The binder covers a patch of the YcgL domain-containing protein M5M_18135 where a loop runs into a helix, beside the end of another helix and the strand that follows it. Charged and polar side chains share this surface with a proline, an alanine and several leucines.

Target sequence: MTDAIKYLCDIYRSPKDGDMYLYVLKSDGLSRVPEALTARFGQPKHVMTLLLREGRKLARVDVEKVKAALDSQGFYLQLPPPKDDYMTDINKHNSKLM

Starting antibody Fv: VH: QVQLQESGPGLVKPSETLSLTCTVSGFSISDNQLHWVRQAPGKGLEWLGVIPLLGLASYNTPFTSRLTISVDTSKNQFSLKLSSVTAADTAVYYCARLGSLALSHWGQGTLVTVSS VL: EIVLTQSPDFQSVTPKEKVTITCRASQSVGNKLHWYQQKPDQSPKLLIKHASELLSGIPSRFSGSGSGTDFTLTINSLEAEDAATYYCQQGKRSRPTFGQGTKLEIK

Predicted complex (target, then binder):
Amino acid sequence: MTDAIKYLCDIYRSPKDGDMYLYVLKSDGLSRVPEALTARFGQPKHVMTLLLREGRKLARVDVEKVKAALDSQGFYLQLPPPKDDYMTDINKHNSKLM
Amino acid sequence: QVQLQESGPGLVKPSETLSLTCTVSGFSISDNQLHWVRQAPGKGLEWLGVIPLLGLASYNTPFTSRLTISVDTSKNQFSLKLSSVTAADTAVYYCARLGSLALSHWGQGTLVTVSS
Amino acid sequence: EIVLTQSPDFQSVTPKEKVTITCRASQSVGNKLHWYQQKPDQSPKLLIKHASELLSGIPSRFSGSGSGTDFTLTINSLEAEDAATYYCQQGKRSRPTFGQGTKLEIK
Repeated sequence: MTDAIKYLCDIYRSPKDGDMYLYVLKSDGLSRVPEALTARFGQPKHVMTLLLREGRKLARVDVEKVKAALDSQGFYLQLPPPKDDYMTDINKHNSKLM
Repeated sequence: QVQLQESGPGLVKPSETLSLTCTVSGFSISDNQLHWVRQAPGKGLEWLGVIPLLGLASYNTPFTSRLTISVDTSKNQFSLKLSSVTAADTAVYYCARLGSLALSHWGQGTLVTVSS
Repeated sequence: EIVLTQSPDFQSVTPKEKVTITCRASQSVGNKLHWYQQKPDQSPKLLIKHASELLSGIPSRFSGSGSGTDFTLTINSLEAEDAATYYCQQGKRSRPTFGQGTKLEIK
């Protein structure tokens, strides 16, 4: 159960950029987010609380990258996907890209 | 292997701009927080600023008007410019990487002397 | 701003003695308190993270304790190479702050 409890996350959406999300550990909240990034993100709107378990899939984010960022800096910033070409390129190149 | 190395001129004249570069290897700048910290001779550690993502630097309050921190992700380089320097800016300047919520890896530091 | 106050500022110590250095935070930092060692002419080196977690390769004579606002770094049986300046740093907020440092010298 240590791994399951360790990654209990709150997910926030930016009111300034609706495709931008912040993942934080619920225990830390937003305390680890640098001020300049908080200013860019705006007042965060809570979207959900999510437990990141081994094998869990997220539509646009690599769960292991989220865990690594939470471990190292206490937040993960999900940026909007690159416009259009990313999924097309992945389909053409198989598994070369993430 | 994580490595950080500061570089830049060791001597800067008063009123000019101090300019330093931190070159990193063993990790990607885009996935990491990098900090600048300085230490005047015989004094303690003074945090200058951080650049986490999107080129969005945060600065220690006394430096907000003089300090610019930037990143070049293609070169794995993290830079500092401090304008209008005085003798009070003489210090060893360190770049450091955040890991496990601590400054886990430090460069060797580079001494910058501000003198006429 | 979270202010960290270390005690003492300076201590002259004899090898083999037990050394205790304290760090007090102006507000609670939970366990987000880290200790660094800086030997003369070297960069700081992380010794202890999260109040009590010793980093790999750090001698077991070093230990940390505390939570909230009061923290202690202990060196059991000091060795000559431990002559250095020690800093605490809070990691509760994204902006780190450091204690003023504690310089240890060998008698």

Binder residues carry HC for the heavy chain or LC for the light chain, and unprefixed residues are the target's. Numbering is sequential along each chain. Every structure and every verdict on binding here comes from computation, not measurement.

At the start, CDR-H2 lies against P34, A36, L37, R40, L77 and L79. CDR-H3 meets R32, S72 and Q73, and CDR-H1 also reaches Q73. CDR-L3 hydrogen-bonds through its backbone to S31 and R32, while LC K32 forms a salt bridge with D28.

Problem: What happens with HC L54G and HC L56F in CDR-H2, plus LC V29I in CDR-L1?

Solution: Predicted affinity decreases, and the starting design remains the current lead. There, HC L54 rests on L77 and L79, HC L56 meets A36, L37 and R40, and LC V29 has no lasting target contact. Glycine removes a nonpolar side chain and phenylalanine adds bulk. Either could hurt, but the new complex is too uncertain to tell.

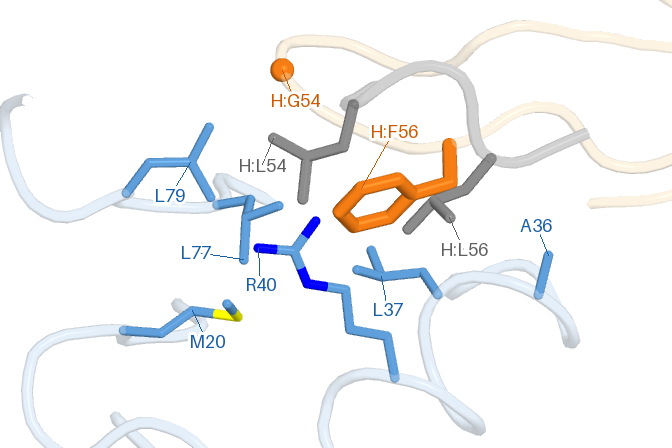
HC L56F and HC L54G near A36, L37, R40, L77 and L79, with old side chains gray, new ones orange and target residues blue. Each close-up shows one of several predicted models, with close polar atoms joined by dashes; the text goes by what most predictions agree on, which may be fewer bonds.

Problem: How do HC L56Y and HC S58D fare together with LC K92R in CDR-L3?

Solution: This design ranks higher and becomes the current lead. LC R92 keeps the backbone hydrogen bond to S31 and adds one from its side chain, a plausible gain. HC Y56 touches R40 but gives up A36 and L37, while HC D58 loses serine's bond to the A36 backbone and sits near the like-charged E35. Elsewhere, HC L98 gains S72 and HC L54 loses L77. These mixed contacts do not fully explain the result.

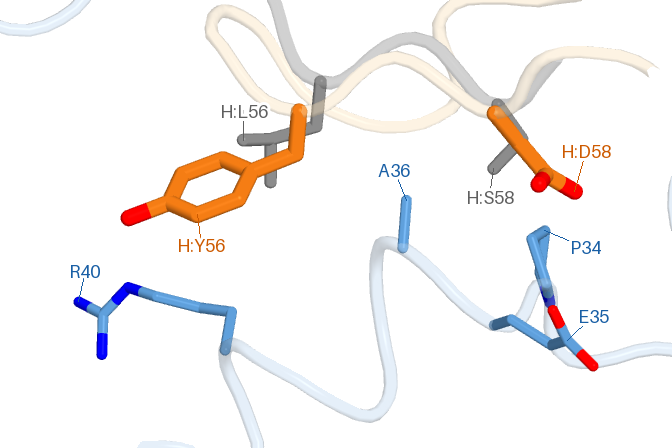
HC L56Y and HC S58D beside P34, E35, A36 and R40, with the old binder laid onto the new pose.

Problem: What follows from HC Y56E combined with HC L101S in CDR-H3?

Solution: The design is predicted to bind far more weakly, and no reliable arrangement emerges. In the current lead, HC Y56 leans on R40, and HC L101 lies against R32 and Q73 while its backbone bonds to that of S72. Glutamate could in principle pair with R40, but serine is probably too small and polar to replace leucine's packing.

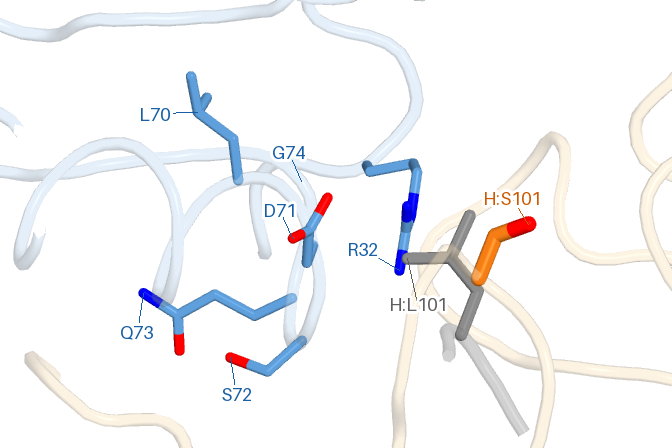
HC L101S with R32, S72 and Q73.

Problem: Suppose the changes are HC D58N and HC G99Y. Which way does the prediction move?

Solution: Predicted affinity decreases sharply. Asparagine would remove the charge conflict with E35, but tyrosine puts a large ring where HC G99 only grazes S72. Crowding or reshaping of CDR-H3 is possible, though there is no dependable structure to confirm it.

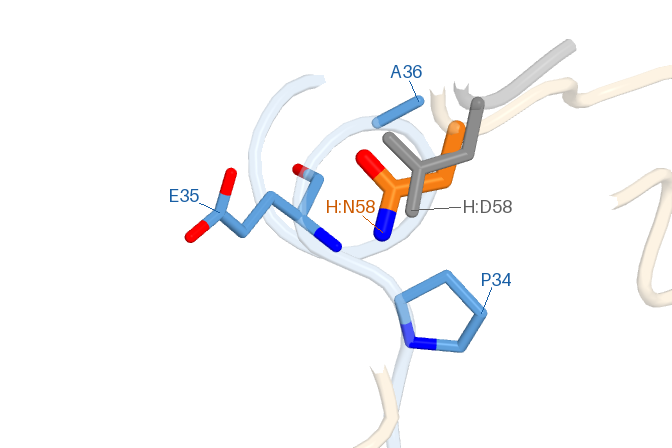
HC D58N near P34, E35 and A36.

Problem: What do HC L53M, LC R93D and LC S94Q do together?

Solution: The predicted effect is strongly negative, and the binder's placement becomes uncertain. Beforehand, HC L53 covers L77 and L79, and the LC R93 backbone bonds to R32. LC S94 bonds to the S31 backbone and nestles against R32 and P34. Glutamine may be too long for that spot, although the charge reversal and the methionine could also contribute.

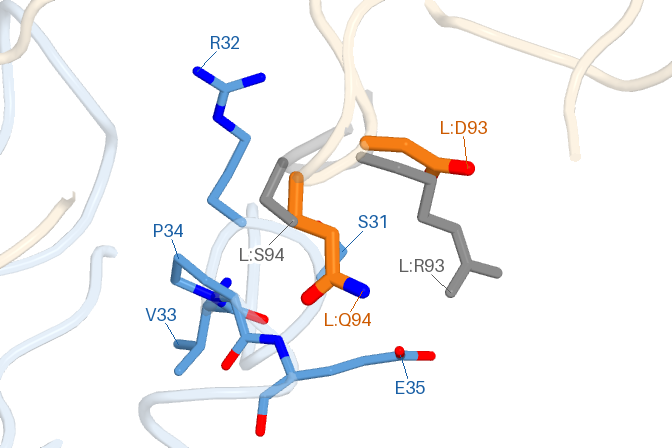
LC S94Q and LC R93D along the target stretch from S31 to E35.

Problem: Where does a design with HC D58G and HC L101P rank?

Solution: It ranks far lower, with no trustworthy model of its contacts. Glycine removes the acid near E35 and may loosen the chain. Proline restricts the backbone and lacks an amide hydrogen, so it could disturb both the bond HC L101 makes with S72 and its fit against R32 and Q73.

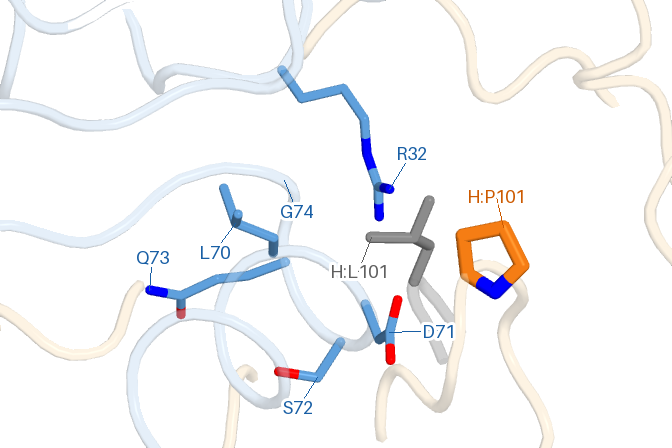
HC L101P with R32, S72 and Q73.

Problem: What about HC P52Q and HC Y56L, both in CDR-H2?

Solution: Predicted affinity increases, and both changes pass into the current lead. HC Q52 contacts P34 as proline did, while the restored HC L56 recovers A36 and L37 alongside R40. HC D58 now rests against E35 and bonds to the A36 backbone, and HC L54 picks up L79. A closer fit of this loop seems to outweigh the loss of a hydrogen bond from HC Q33 to Q73 and of the contact between HC L98 and S72.

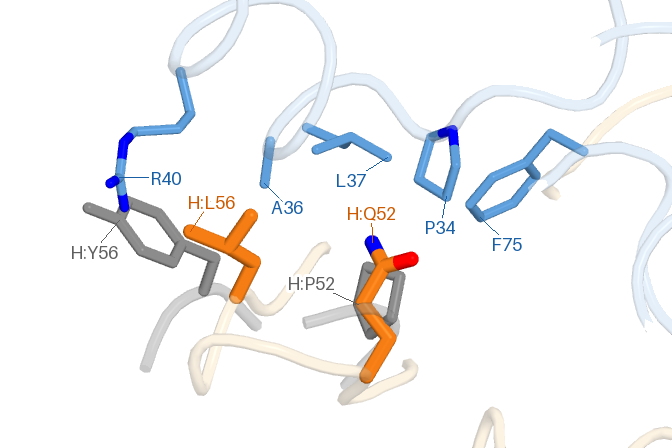
HC Y56L and HC P52Q among P34, A36, L37, R40 and F75.

Problem: How does the prediction respond to HC Q33Y in CDR-H1, HC L98Q and LC R93Y?

Solution: Much weaker binding is predicted, and the new contacts cannot be read reliably. In the current lead, HC Q33 brushes P34, Q73 and F75, HC L98 presses on Q73, and LC R93 holds R32 through its backbone. The rings may lack room, or glutamine may be a poor substitute for leucine's nonpolar surface.

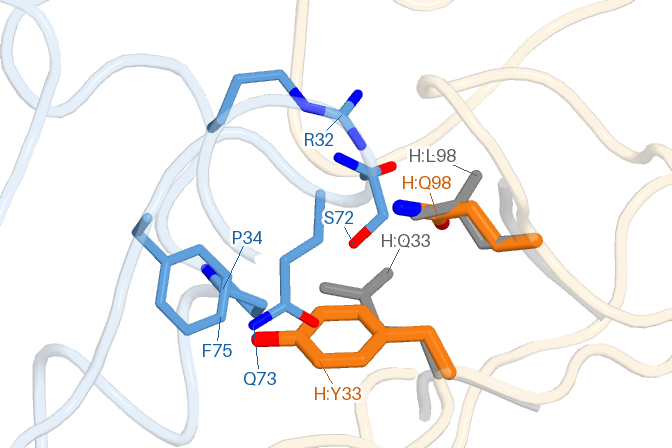
HC Q33Y and HC L98Q near P34, Q73 and F75, with the variant laid onto the earlier design's pose.

Problem: Consider HC L56F, HC S100I and LC R95G. What is their joint effect?

Solution: The design ranks much lower and finds no convincing position on the target. Glycine cannot keep the salt bridge between LC R95 and E35. Isoleucine may strain the backbone bond from HC S100 to S72, and phenylalanine may fit A36, L37 and R40 less well than leucine.

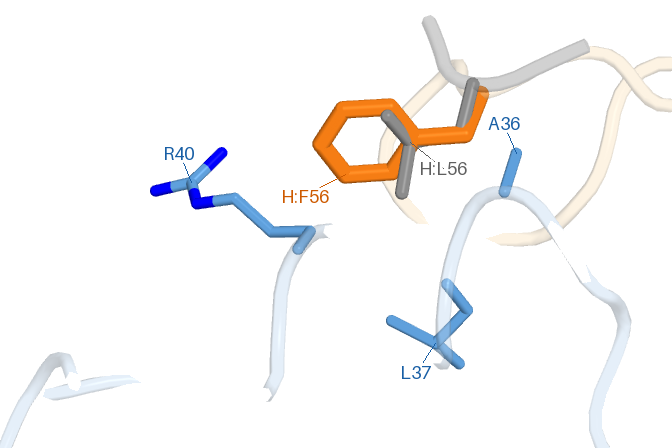
HC L56F beside A36, L37 and R40, with the variant superposed on the earlier design's pose.

Problem: What comes of HC D58I, HC G99T and LC R95I?

Solution: A large decrease in predicted affinity follows, and the docking is unresolved. The isoleucines remove the groups through which HC D58 bonds to the E35 and A36 backbone and LC R95 pairs with E35. Losing these polar partners is a likely cost, though threonine also adds bulk near S72.

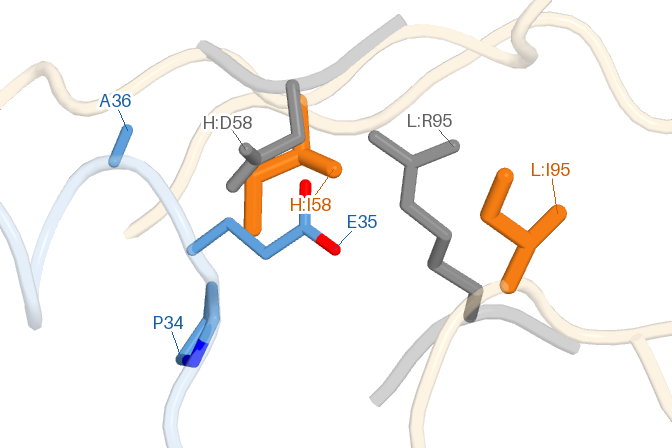
HC D58I and LC R95I around P34, E35 and A36, with the variant laid onto the earlier design's pose.

Problem: Do HC Q52L, HC S100G and LC R92V help or hurt?

Solution: Their predicted effect is strongly negative. The binder shifts, although HC L52 still meets P34. HC G100 loses the backbone bond to S72, and LC V92 only skims S31, without arginine's hydrogen bonds. HC L56 leaves A36, HC D58 leaves E35, HC L54 gains L77, and LC K32 comes up against the like-charged R32. The lost bonds and new repulsion plausibly explain the drop.

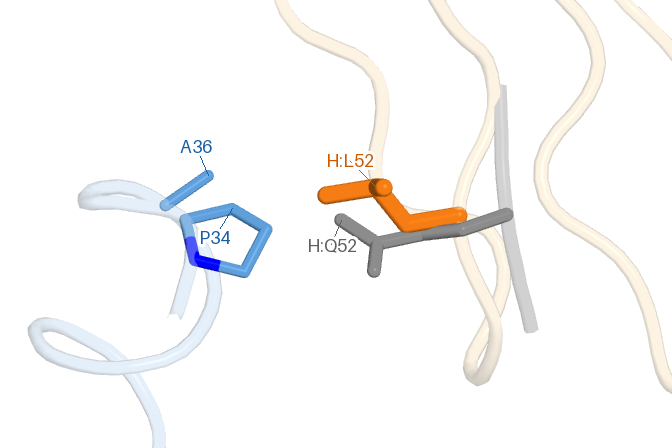
HC Q52L near P34 and A36, with the old binder laid onto the new pose.

Problem: How does HC Q52F with LC R95K compare with the current lead?

Solution: It is predicted to bind more tightly and takes over as the current lead. Where glutamine meets only P34, HC F52 spreads across P34, A36 and L37, a nonpolar patch suited to a ring. LC K95 preserves the salt bridge with E35, HC Q33 regains its bond to Q73, and HC D58 adds contact with P34. The wider packing is a likely cause, but neither change is tested alone.

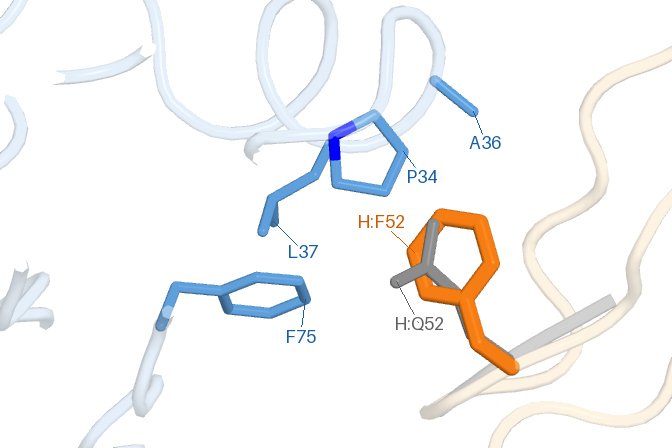
HC Q52F with P34, A36, L37 and F75.

Problem: What should we expect from HC L54I and HC L101D?

Solution: Predicted affinity decreases greatly. Neither residue at HC position 54 touches the target consistently. HC D101 keeps the backbone bond to S72 and even forms a salt bridge with R32, but leucine's packing against R32 and Q73 is gone. The ion pair may not repay that loss and the cost of stripping water from a charge.

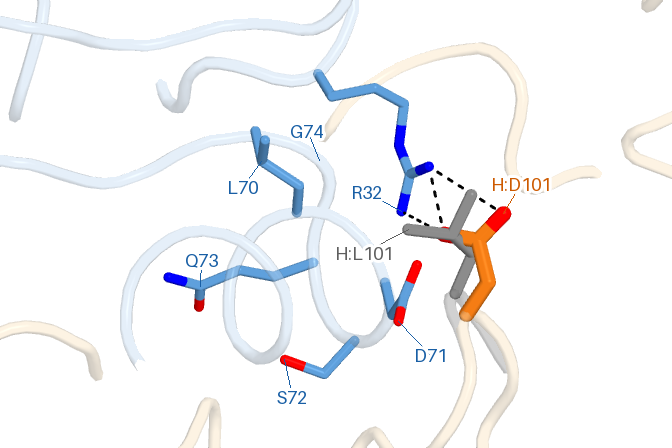
HC L101D with R32, S72 and Q73.

Problem: Where do HC L98S and LC R93K take the design?

Solution: It ranks far lower, and its binding geometry is in doubt. Serine is probably too short to reach Q73 as HC L98 does. LC R93 bonds to R32 through its backbone, which lysine could also do, yet a role for the arginine side chain cannot be excluded.

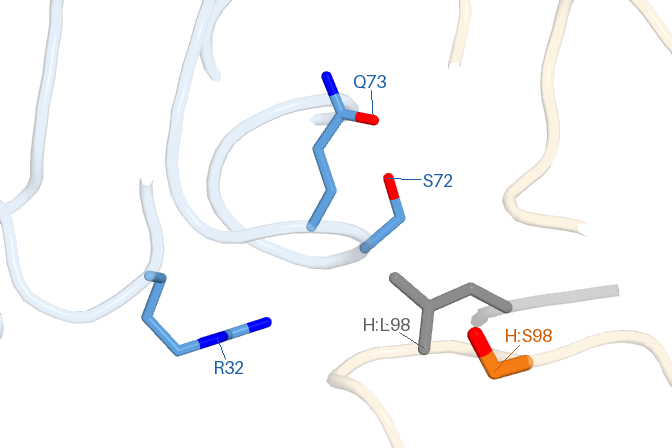
HC L98S near R32, S72 and Q73.

Problem: What is the effect of HC G99Q, LC S94G and LC K95R?

Solution: The design is predicted to bind much more weakly, with no well-defined complex. Arginine at LC position 95 pairs with E35 in an earlier lead, as lysine does now, so suspicion falls on the other changes. Glycine removes the LC S94 side chain from R32 and P34, while glutamine may crowd the place where HC G99 brushes S72.

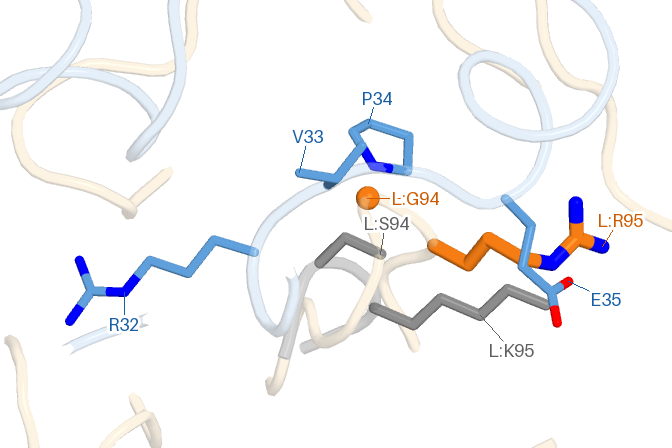
LC S94G and LC K95R beside R32, V33, P34 and E35.

The best design overall carries HC P52F, HC S58D, LC K92R and LC R95K relative to the start. It ranks far higher than the starting design, and its predicted interface is moderately confident.

Final sequence: VH: QVQLQESGPGLVKPSETLSLTCTVSGFSISDNQLHWVRQAPGKGLEWLGVIFLLGLADYNTPFTSRLTISVDTSKNQFSLKLSSVTAADTAVYYCARLGSLALSHWGQGTLVTVSS VL: EIVLTQSPDFQSVTPKEKVTITCRASQSVGNKLHWYQQKPDQSPKLLIKHASELLSGIPSRFSGSGSGTDFTLTINSLEAEDAATYYCQQGRRSKPTFGQGTKLEIK

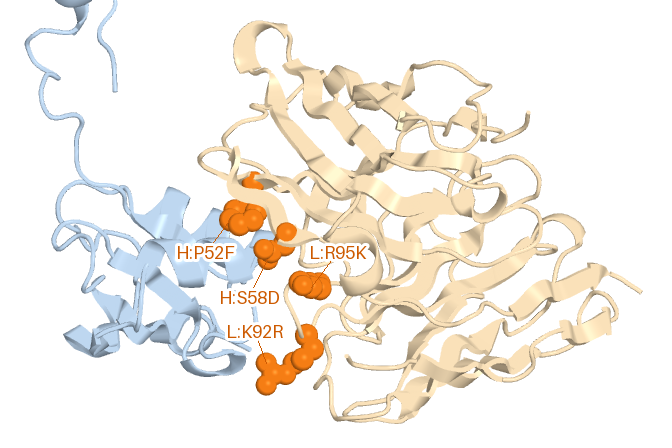
The whole final complex, with the target pale blue, the binder pale orange and side chains that differ from the start as orange spheres.

What does this target want from a binder? Since the changes always come in groups, each preference is an inference. The predictions favor nonpolar cover for P34, A36 and L37 from HC F52 and HC L56, with HC L53 on L77. They also favor HC L98 against Q73 and HC L101 against R32 and Q73.

Around that packing, they favor polar partners: HC D58 for the E35 and A36 backbone, HC Q33 for Q73, LC R92 for S31, and positive charges at LC positions 32 and 95 for D28 and E35. The backbone bonds from CDR-H3 to S72 and from CDR-L3 to S31 and R32 appear worth preserving, along with LC R93 and the small LC S94.

The predictions argue against polar replacements for the CDR-H3 leucines, proline at HC position 101, added bulk at HC G99, and loss of the positive charge beside E35.